Designing a minibinder against ribosomal protein bL17

The surface this binder covers is a stretch of beta sheet with a helix on one side and a loop on the other, where arginines and lysines lie among hydrophobic side chains. It belongs to bL17, a protein of the bacterial large ribosomal subunit. The binder is a helical miniprotein of 89 residues.

Target sequence: MRHHVKGRNFGRTKDQRTALLRSLARSLVIHERISTTEAKAKELRPIIEKLVTRARTDTVANRRLVSARLGGDDAATVKLFNTIAPRFAERAGGYTRIVKRSKIALDGRKLAYIAFVN

Starting binder: PMSPEEKAAEEKFVSAFMEDRKEVAKAFGEKVTDEQLKSVAEKFYEAAIKKAKKEGVSVDDAVNKLMDKPNIGMPFDQLQKFIEKLLQQ

Folding the sequences together gives this model.
């Protein structure tokens, strides 16, 4: 069954997923709280937390690295370095929180909020 | 005008939306009133009705598509502005 699938184009699926996660990361940085599926929130968490950890060391090299990982989004990069990362100067991880949205799962999908903690 | 079944579906959605956002407000320290949440939920459902008509899909399908957007999770002031923009489309 699994060996006969139309979606064997792993490169195209990987590109779509990378673009989705990058877009979610930008939205999370800009809005500081977003909704998505629980599965996508769990995938986004390590990505965003690595970016926060990088942004705690404010150098030109780190700004370039973070900007590239956010798809060249200067506004999101600036907010991450200037506003979000400074909140976590005394913390070694655990920058985000996932809250389930079980009460509004209209089509059976598990939705969640992901947000930066304060 | 909405049928009794359609009105009941709207009321069920509005109630569920308000309950979810009250829990979110408690979890994140967000101050919102029932009146604010009801207004936003009703506007959201109105946007879903417009989307359903425009795209030729059911209202439930339109609700599901709109609820899939990351913007639905935004803090209340941003959420309210987002839903207002949806109504203008």
């Amino acid at each position: 069954m699994r060996h006969h699938v139309k979606g064997r184009n792993f490169g195209r699926t990987k590109d779509q997923r990378t673009a989705l996660l990058r877009s979610l990361a930008r939205s999370l940085v800009i809005h500081e709280r977003i909704s998505t599926t629980e599965a996508k929130a769990k995938e986004l968490r390590p990505i965003i937390e690595k970016l926060v950890t990088r942004a705690r060391t404010d150098t030109v090299a780190n700004r370039r690295l973070v900007s590239a990982r956010l798809g060249g989004d200067d506004a999101a990069t600036v907010k991450l370095f200037n506003t979000i990362a400074p909140r976590f100067a005394e913390r070694a991880g655990g920058y985000t929180r996932i809250v389930k949205r079980s009460k509004i799962a209209l089509d059976g999908r598990k939705l969640a909020y992901i947000a930066f903690v304060n | 005008p909405m049928s009794p079944e359609e009105k009941a579906a709207e009321e069920k959605f509005v109630s569920a939306f308000m309950e979810d956002r009250k829990e979110v407000a408690k979890a994140f320290g967000e101050k919102v009133t029932d009146e604010q949440l009801k207004s936003v939920a009703e506007k959201f459902y109105e946007a879903a009705i417009k989307k359903a008509k425009k795209e030729g899909v059911s209202v439930d399908d339109a609700v599901n598509k709109l609820m899939d957007k990351p913007n639905i999770g935004m803090p209340f002031d941003q959420l309210q502005k987002f839903i207002e923009k949806l109504l203008q489309q």

Every complex described here is a computed model, and every outcome is a prediction drawn from such models. Swaps are always in the binder, and each candidate is made from, and compared with, the best design so far.

Binder Glu23, in the first helix, only grazes target Lys103. What does Glu23Gln do? The candidate ranks better, and the swap is kept. Gln23 hydrogen bonds to the backbone of target Lys100 and Ser102, and to the Ser102 side chain. Its amide can donate hydrogen bonds, unlike a carboxylate, which probably suits this exposed backbone.

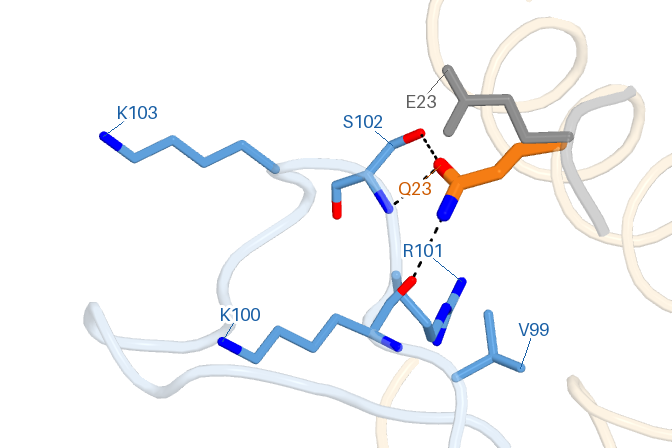
Glu23Gln beside target Lys100, Ser102 and Lys103, with the old side chain gray, the new one orange and target residues blue. Here and below, any dashes link polar atoms that lie close in one sampled model; the text goes by what most predictions agree on, which may be fewer bonds.

Binder Val24 rests against target Arg33 and Tyr113, Asn64 touches target Leu106, and Asp68 pairs with target Arg109. How do Val24Tyr, Asn64Trp and Asp68Lys fare together? They rank worse and are dropped. Tyr24 gains a hydrogen bond to target Arg33 and Trp64 reaches target Asp107 and Leu111, but Lys68 replaces a salt bridge with like charges. That repulsion, along with hydrogen bonds lost elsewhere, may outweigh the gains.

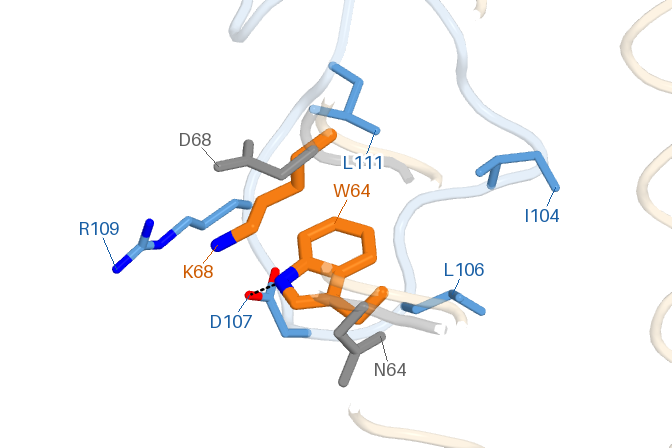
Asn64Trp and Asp68Lys near target Leu106, Asp107, Arg109 and Leu111.

Gly73, in a binder loop, makes a backbone hydrogen bond to target Arg33. What follows from Gly73Ile? The design ranks far worse, so glycine stays. Ile73 keeps the bond and adds packing across the target's sheet, yet binder Met74 and Gln78 lose contact with target His31. The branched side chain probably forces the loop out of shape.

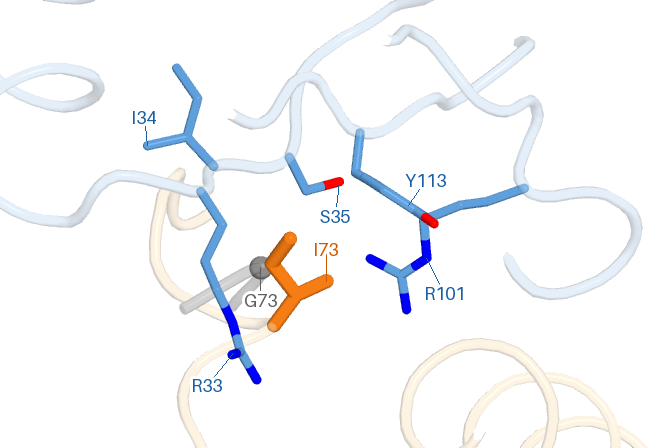
Gly73Ile among target Arg33, Ile34, Ser35, Arg101 and Tyr113.

What about Gln23Ile, Met67Ile and Ile72Val, given that Gln23 bonds to the target's backbone, Met67 lies against target Ile104, and Ile72 brushes target Ser35, Arg101 and Tyr113? This set ranks worse and is left behind. Ile23 makes only faint contact, while the other two positions keep their partners. The lost hydrogen bonds could matter, but no swap is isolated.

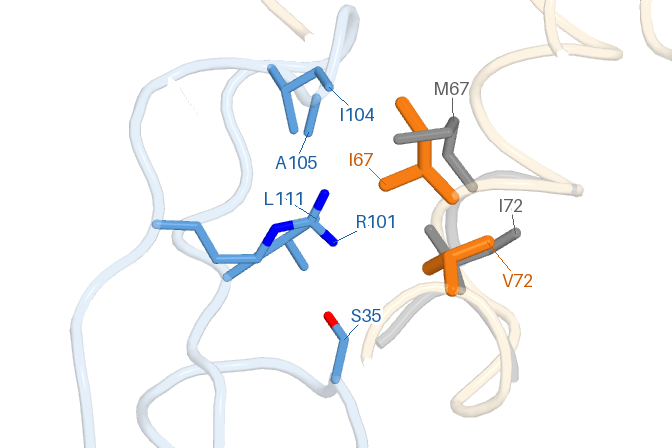
Met67Ile and Ile72Val with target Ser35, Arg101 and Ile104.

In the binder's loop, Pro70 nestles against target Leu24 and Ile34 and bonds backbone to backbone with Ser35, while Met74 contacts target His31 and Arg33. What if Pro70Gly and Met74Glu accompany Gln23Asp, which removes the hydrogen-bonding amide? The candidate ranks far worse and is discarded. It has no reliable modelled placement, so new contacts cannot be read, though lost packing and a looser loop are plausible causes.

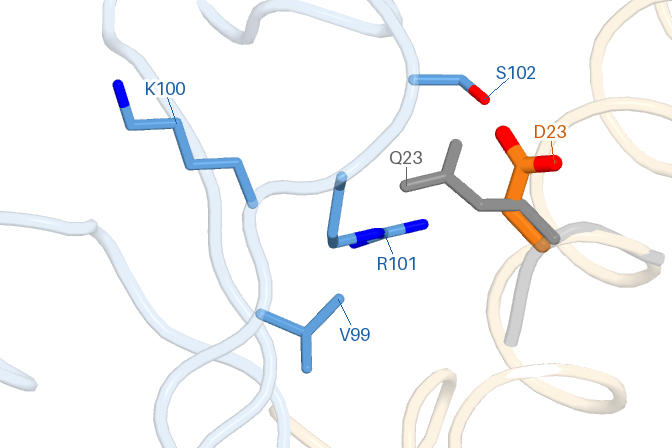
Gln23Asp laid onto the earlier design's pose, near target Lys100 and Ser102.

What happens with Pro70Tyr alone, at that same spot against target Leu24 and Ile34? It ranks far worse, with no convincing bound arrangement, and proline remains. Here a single swap is responsible. Proline's compact ring likely both fits the site and holds the backbone ready to bond with target Ser35.

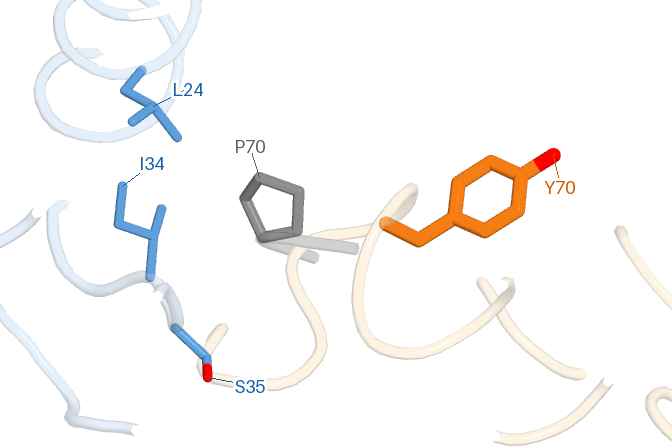
Pro70Tyr laid onto the earlier design's pose, by target Leu24, Ile34 and Ser35.

Binder Gln78, in the fourth helix, hydrogen bonds to target His31. How does Gln78Val do alongside Pro70Leu and the reversal Gln23Glu? The trio ranks far worse, cannot be placed with confidence, and is rejected. The starting design tolerates Glu23, so suspicion falls more on the other swaps, especially the loss of proline.

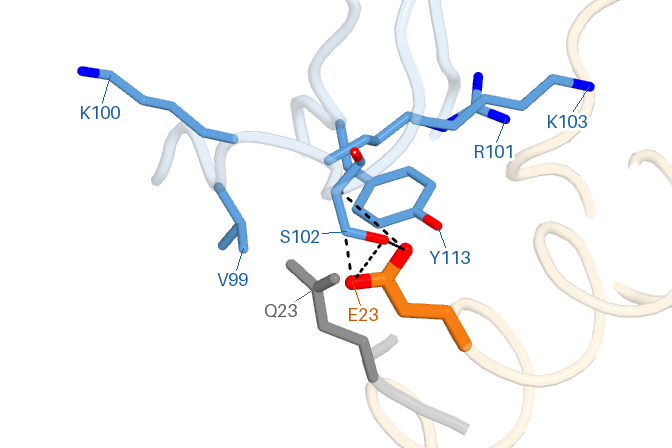
Gln23Glu near target Lys100, Ser102 and Lys103.

Suppose Gln23Ile and Ile72Val return with Val24Ala, which trims the side chain lying against target Arg33 and Tyr113. Where does that leave the design? It ranks better, and all three swaps carry forward. Ile23 and Val72 touch the target lightly, and Ala24 still meets target Tyr113. New hydrogen bonds link binder Asp20 to target Ser102 and the backbone of binder Asn64 to target Arg109. The smaller alanine may let the helix settle, making up for the bonds Gln23 supplied.

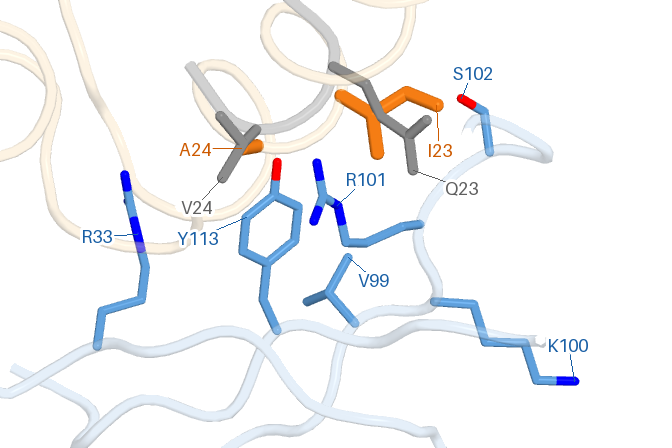
Gln23Ile and Val24Ala with target Arg33, Val99, Ser102 and Tyr113.

Binder Ala62 has no lasting target contact, Val72 skims target Ser35 and Arg101, and Pro75 leans on target Arg33. What comes of Ala62Gly, Val72Ser and Pro75Arg? The result ranks better and becomes the best design so far. Ser72 hydrogen bonds to target Arg101, Arg75 makes only glancing contact, and Gly62 makes no steady one. Binder Ile23 and Met67 gain packing, although hydrogen bonds to target Arg109 and His31 disappear. The serine's bond is a plausible contributor, but the credit belongs to the set.

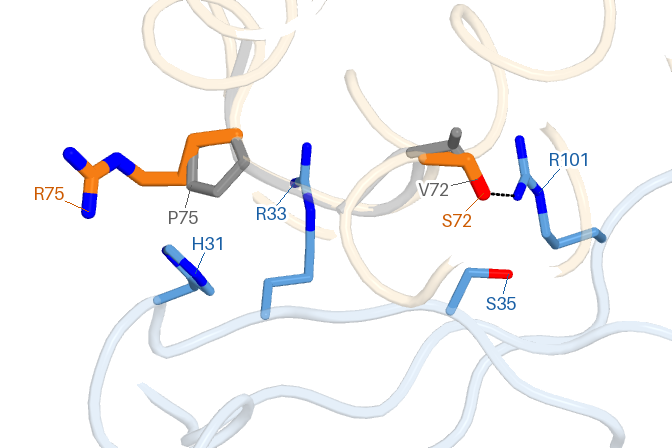
Val72Ser and Pro75Arg near target His31, Arg33, Ser35 and Arg101.

Binder Met67 now touches target Ile104 and Leu111, Ser72 bonds to target Arg101, and Met74 covers target His31. How do Met67Ile, Ser72Val and Met74Ala compare? They rank worse, and none is kept. Ile67 and Ala74 retain their partners, but Val72 cannot make the hydrogen bond, and binder Asp20 and Ile23 lose some packing. Either loss could contribute.

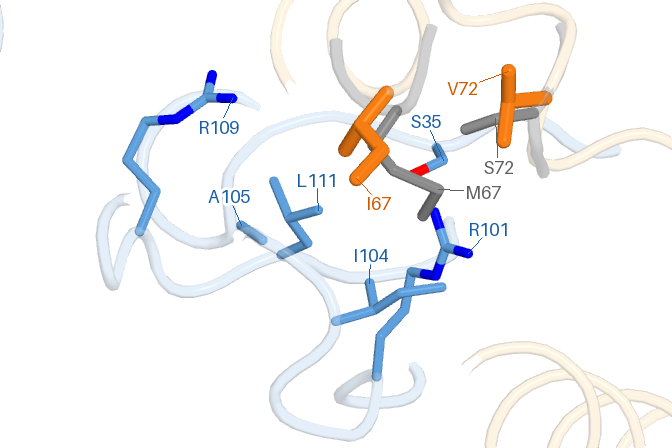
Met67Ile and Ser72Val with target Arg101, Ile104 and Leu111.

Does Asn71Ser matter, at a binder loop position that scarcely reaches target His31? The ranking is about the same, and asparagine stays. Ser71 has no consistent target contact, which suggests there is little here to lose.

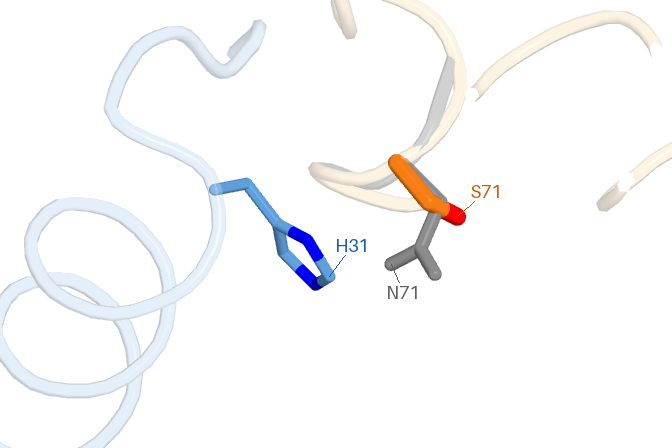
Asn71Ser near target His31.

Along the binder's first helix, Phe17 meets target Ile104, Ile23 meets target Ser102, and Phe28 sits among target Arg33, Val99, Tyr113 and Ala115. What do Phe17Met, Ile23Asp and Phe28Ile bring? This candidate ranks far worse and is set aside, with no dependable docking. Removing both aromatic rings probably costs packing, though the added charge may also hurt.

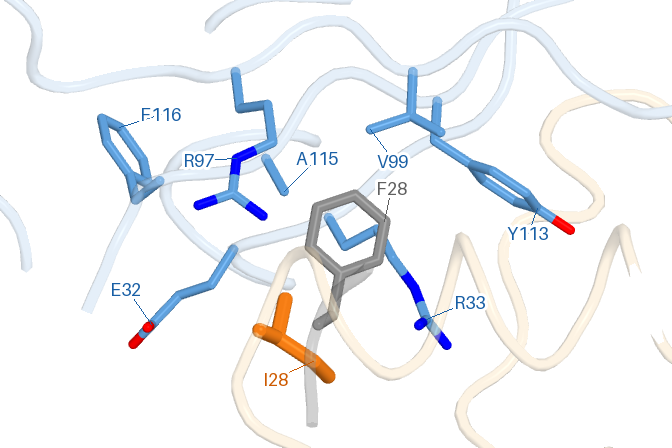
Phe28Ile among target Arg33, Val99, Tyr113 and Ala115.

Binder Ile23 touches target Ser102, Asp68 pairs with target Arg109, and Gln78 now just brushes target Ile30 and His31. What is the effect of Ile23Leu, Asp68Glu and Gln78Tyr? The design ranks roughly level, and the swaps are not adopted. Glu68 preserves the salt bridge but approaches the like-charged target Asp107, Tyr78 rests on target His31, and Leu23 makes little contact. Small gains and losses may cancel.

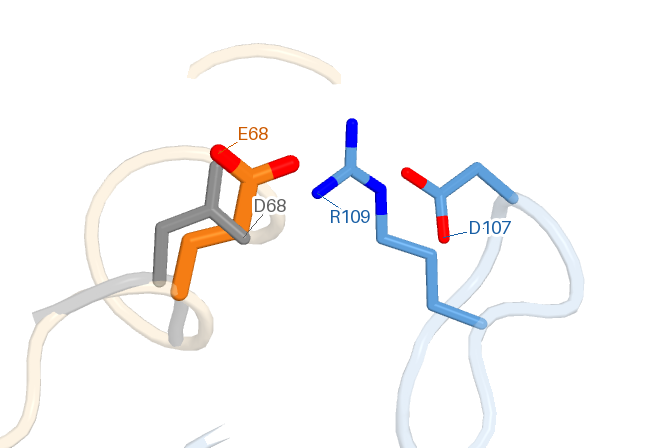
Asp68Glu beside target Asp107 and Arg109.

Binder Ala16 lies at the fringe of target Ser102 and Ile104. How does Ala16Phe fare with Pro70His and Gln78His, at the positions facing target Leu24 and His31? It ranks far worse and goes no further, lacking a trustworthy placement. Every candidate that replaces Pro70 has met this fate, although the accompanying swaps cannot be cleared.

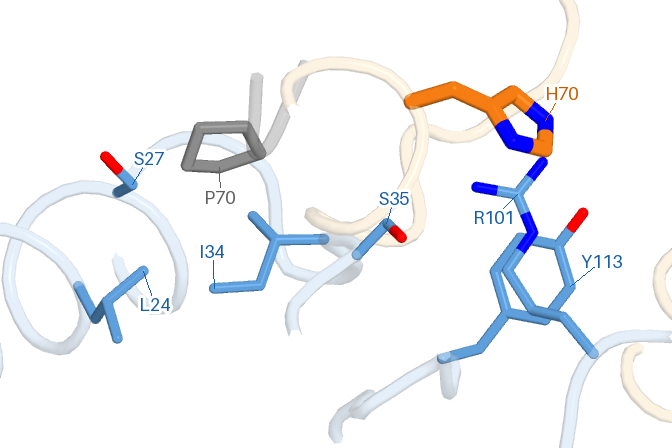
Pro70His laid onto the earlier design's pose, near target Leu24, Ile34 and Ser35.

Binder Phe13 contacts target Ile104, Glu30 forms a salt bridge with target Arg33, and Ser72 bonds to target Arg101. What results from Phe13Tyr, Glu30Gln and Ser72Asp? The combination ranks far worse and is dropped. Its position on the target is too uncertain for contacts to explain why. Neutralizing Glu30 gives up a charge pair, and aspartate may fit poorly despite the nearby arginine.

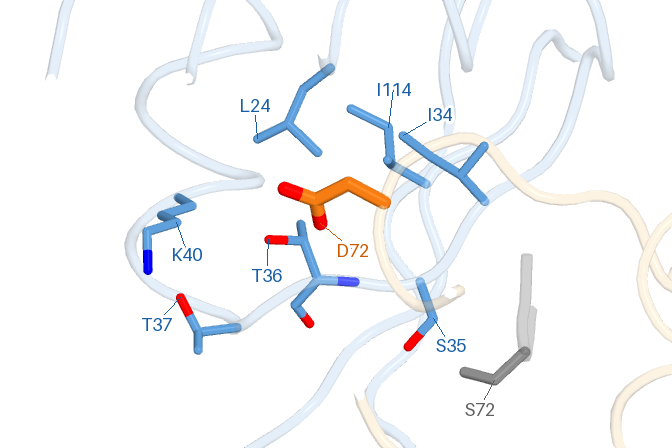
Ser72Asp laid onto the earlier design's pose, near target Ile34, Ser35 and Lys40.

What does Met67Ile do by itself, where the binder's third helix meets target Ile104 and Leu111? The ranking hardly moves, and methionine is retained. Ile67 keeps contact with Ile104 but loses Leu111. This tolerance hints that other swaps drive the earlier setbacks involving Met67Ile, and that Val24Ala is what separates the two candidates sharing Gln23Ile and Ile72Val, though the backgrounds differ.

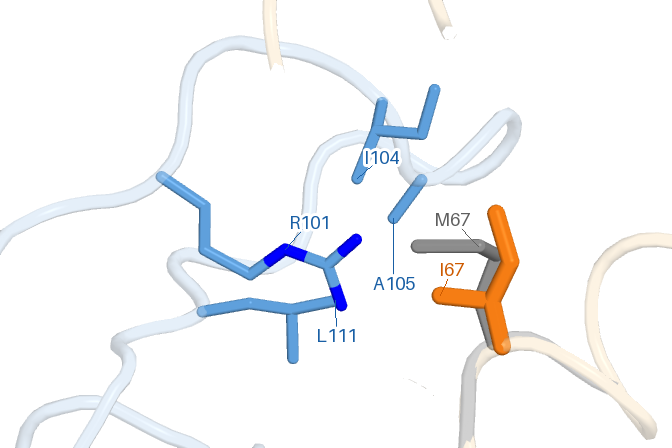
Met67Ile beside target Ile104 and Leu111.

With binder Ala16 near target Ile104, Gly73 and Met74 bonding through their backbones to target Arg33, and Met74 also on target His31, how do Ala16Val, Gly73Lys and Met74Asp perform? They rank far worse and are rejected. Val16 gains packing against target Ile104, but Lys73 loses steady contact and Asp74 shifts from target His31 toward Ile34, Ser35 and Tyr113. Binder Pro70 slips off target Ile34, and binder Asp20 loses its bond to target Tyr113. As with Gly73Ile, a distorted loop seems likely.

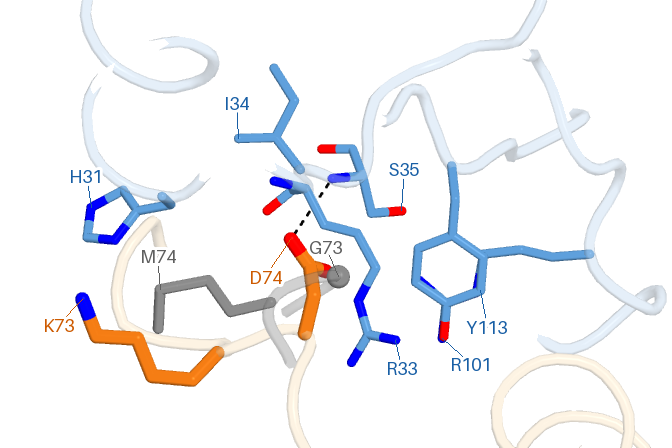
Gly73Lys and Met74Asp with target His31, Arg33, Ile34, Ser35 and Tyr113.

The overall best design carries Glu23Ile, Val24Ala, Ala62Gly, Ile72Ser and Pro75Arg relative to the start. It ranks far better than the starting binder, and its interface is predicted with confidence.

Final binder: PMSPEEKAAEEKFVSAFMEDRKIAAKAFGEKVTDEQLKSVAEKFYEAAIKKAKKEGVSVDDGVNKLMDKPNSGMRFDQLQKFIEKLLQQ

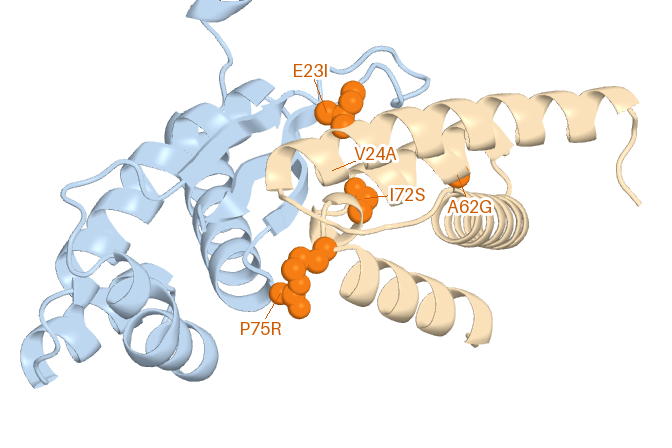
The final complex, with the target pale blue, the binder pale orange and side chains that differ from the start as orange spheres.

The predictions most clearly favor a binder loop that keeps Pro70 against target Leu24 and Ile34 and glycine at position 73, with backbone hydrogen bonds to target Ser35 and Arg33. Hydrophobic side chains carry much of the remaining modelled interface: binder Phe28 on the sheet around target Val99 and Tyr113, and binder Phe13, Phe17 and Met67 around target Ile104, with isoleucine also acceptable at 67. Acidic binder residues at 20, 30 and 68 complement target Arg101, Arg33 and Arg109, respectively.

On the less direct evidence of grouped swaps, the predictions also favor a small side chain at binder position 24 and a small, neutral hydrogen-bonding one at 72, while 23 accepts glutamine, isoleucine or leucine in suitable company. They argue against placing positive charge beside target Arg109, stripping the first helix of its aromatic contacts, and above all replacing the loop's Pro70 or Gly73, even when a larger residue offers more contact.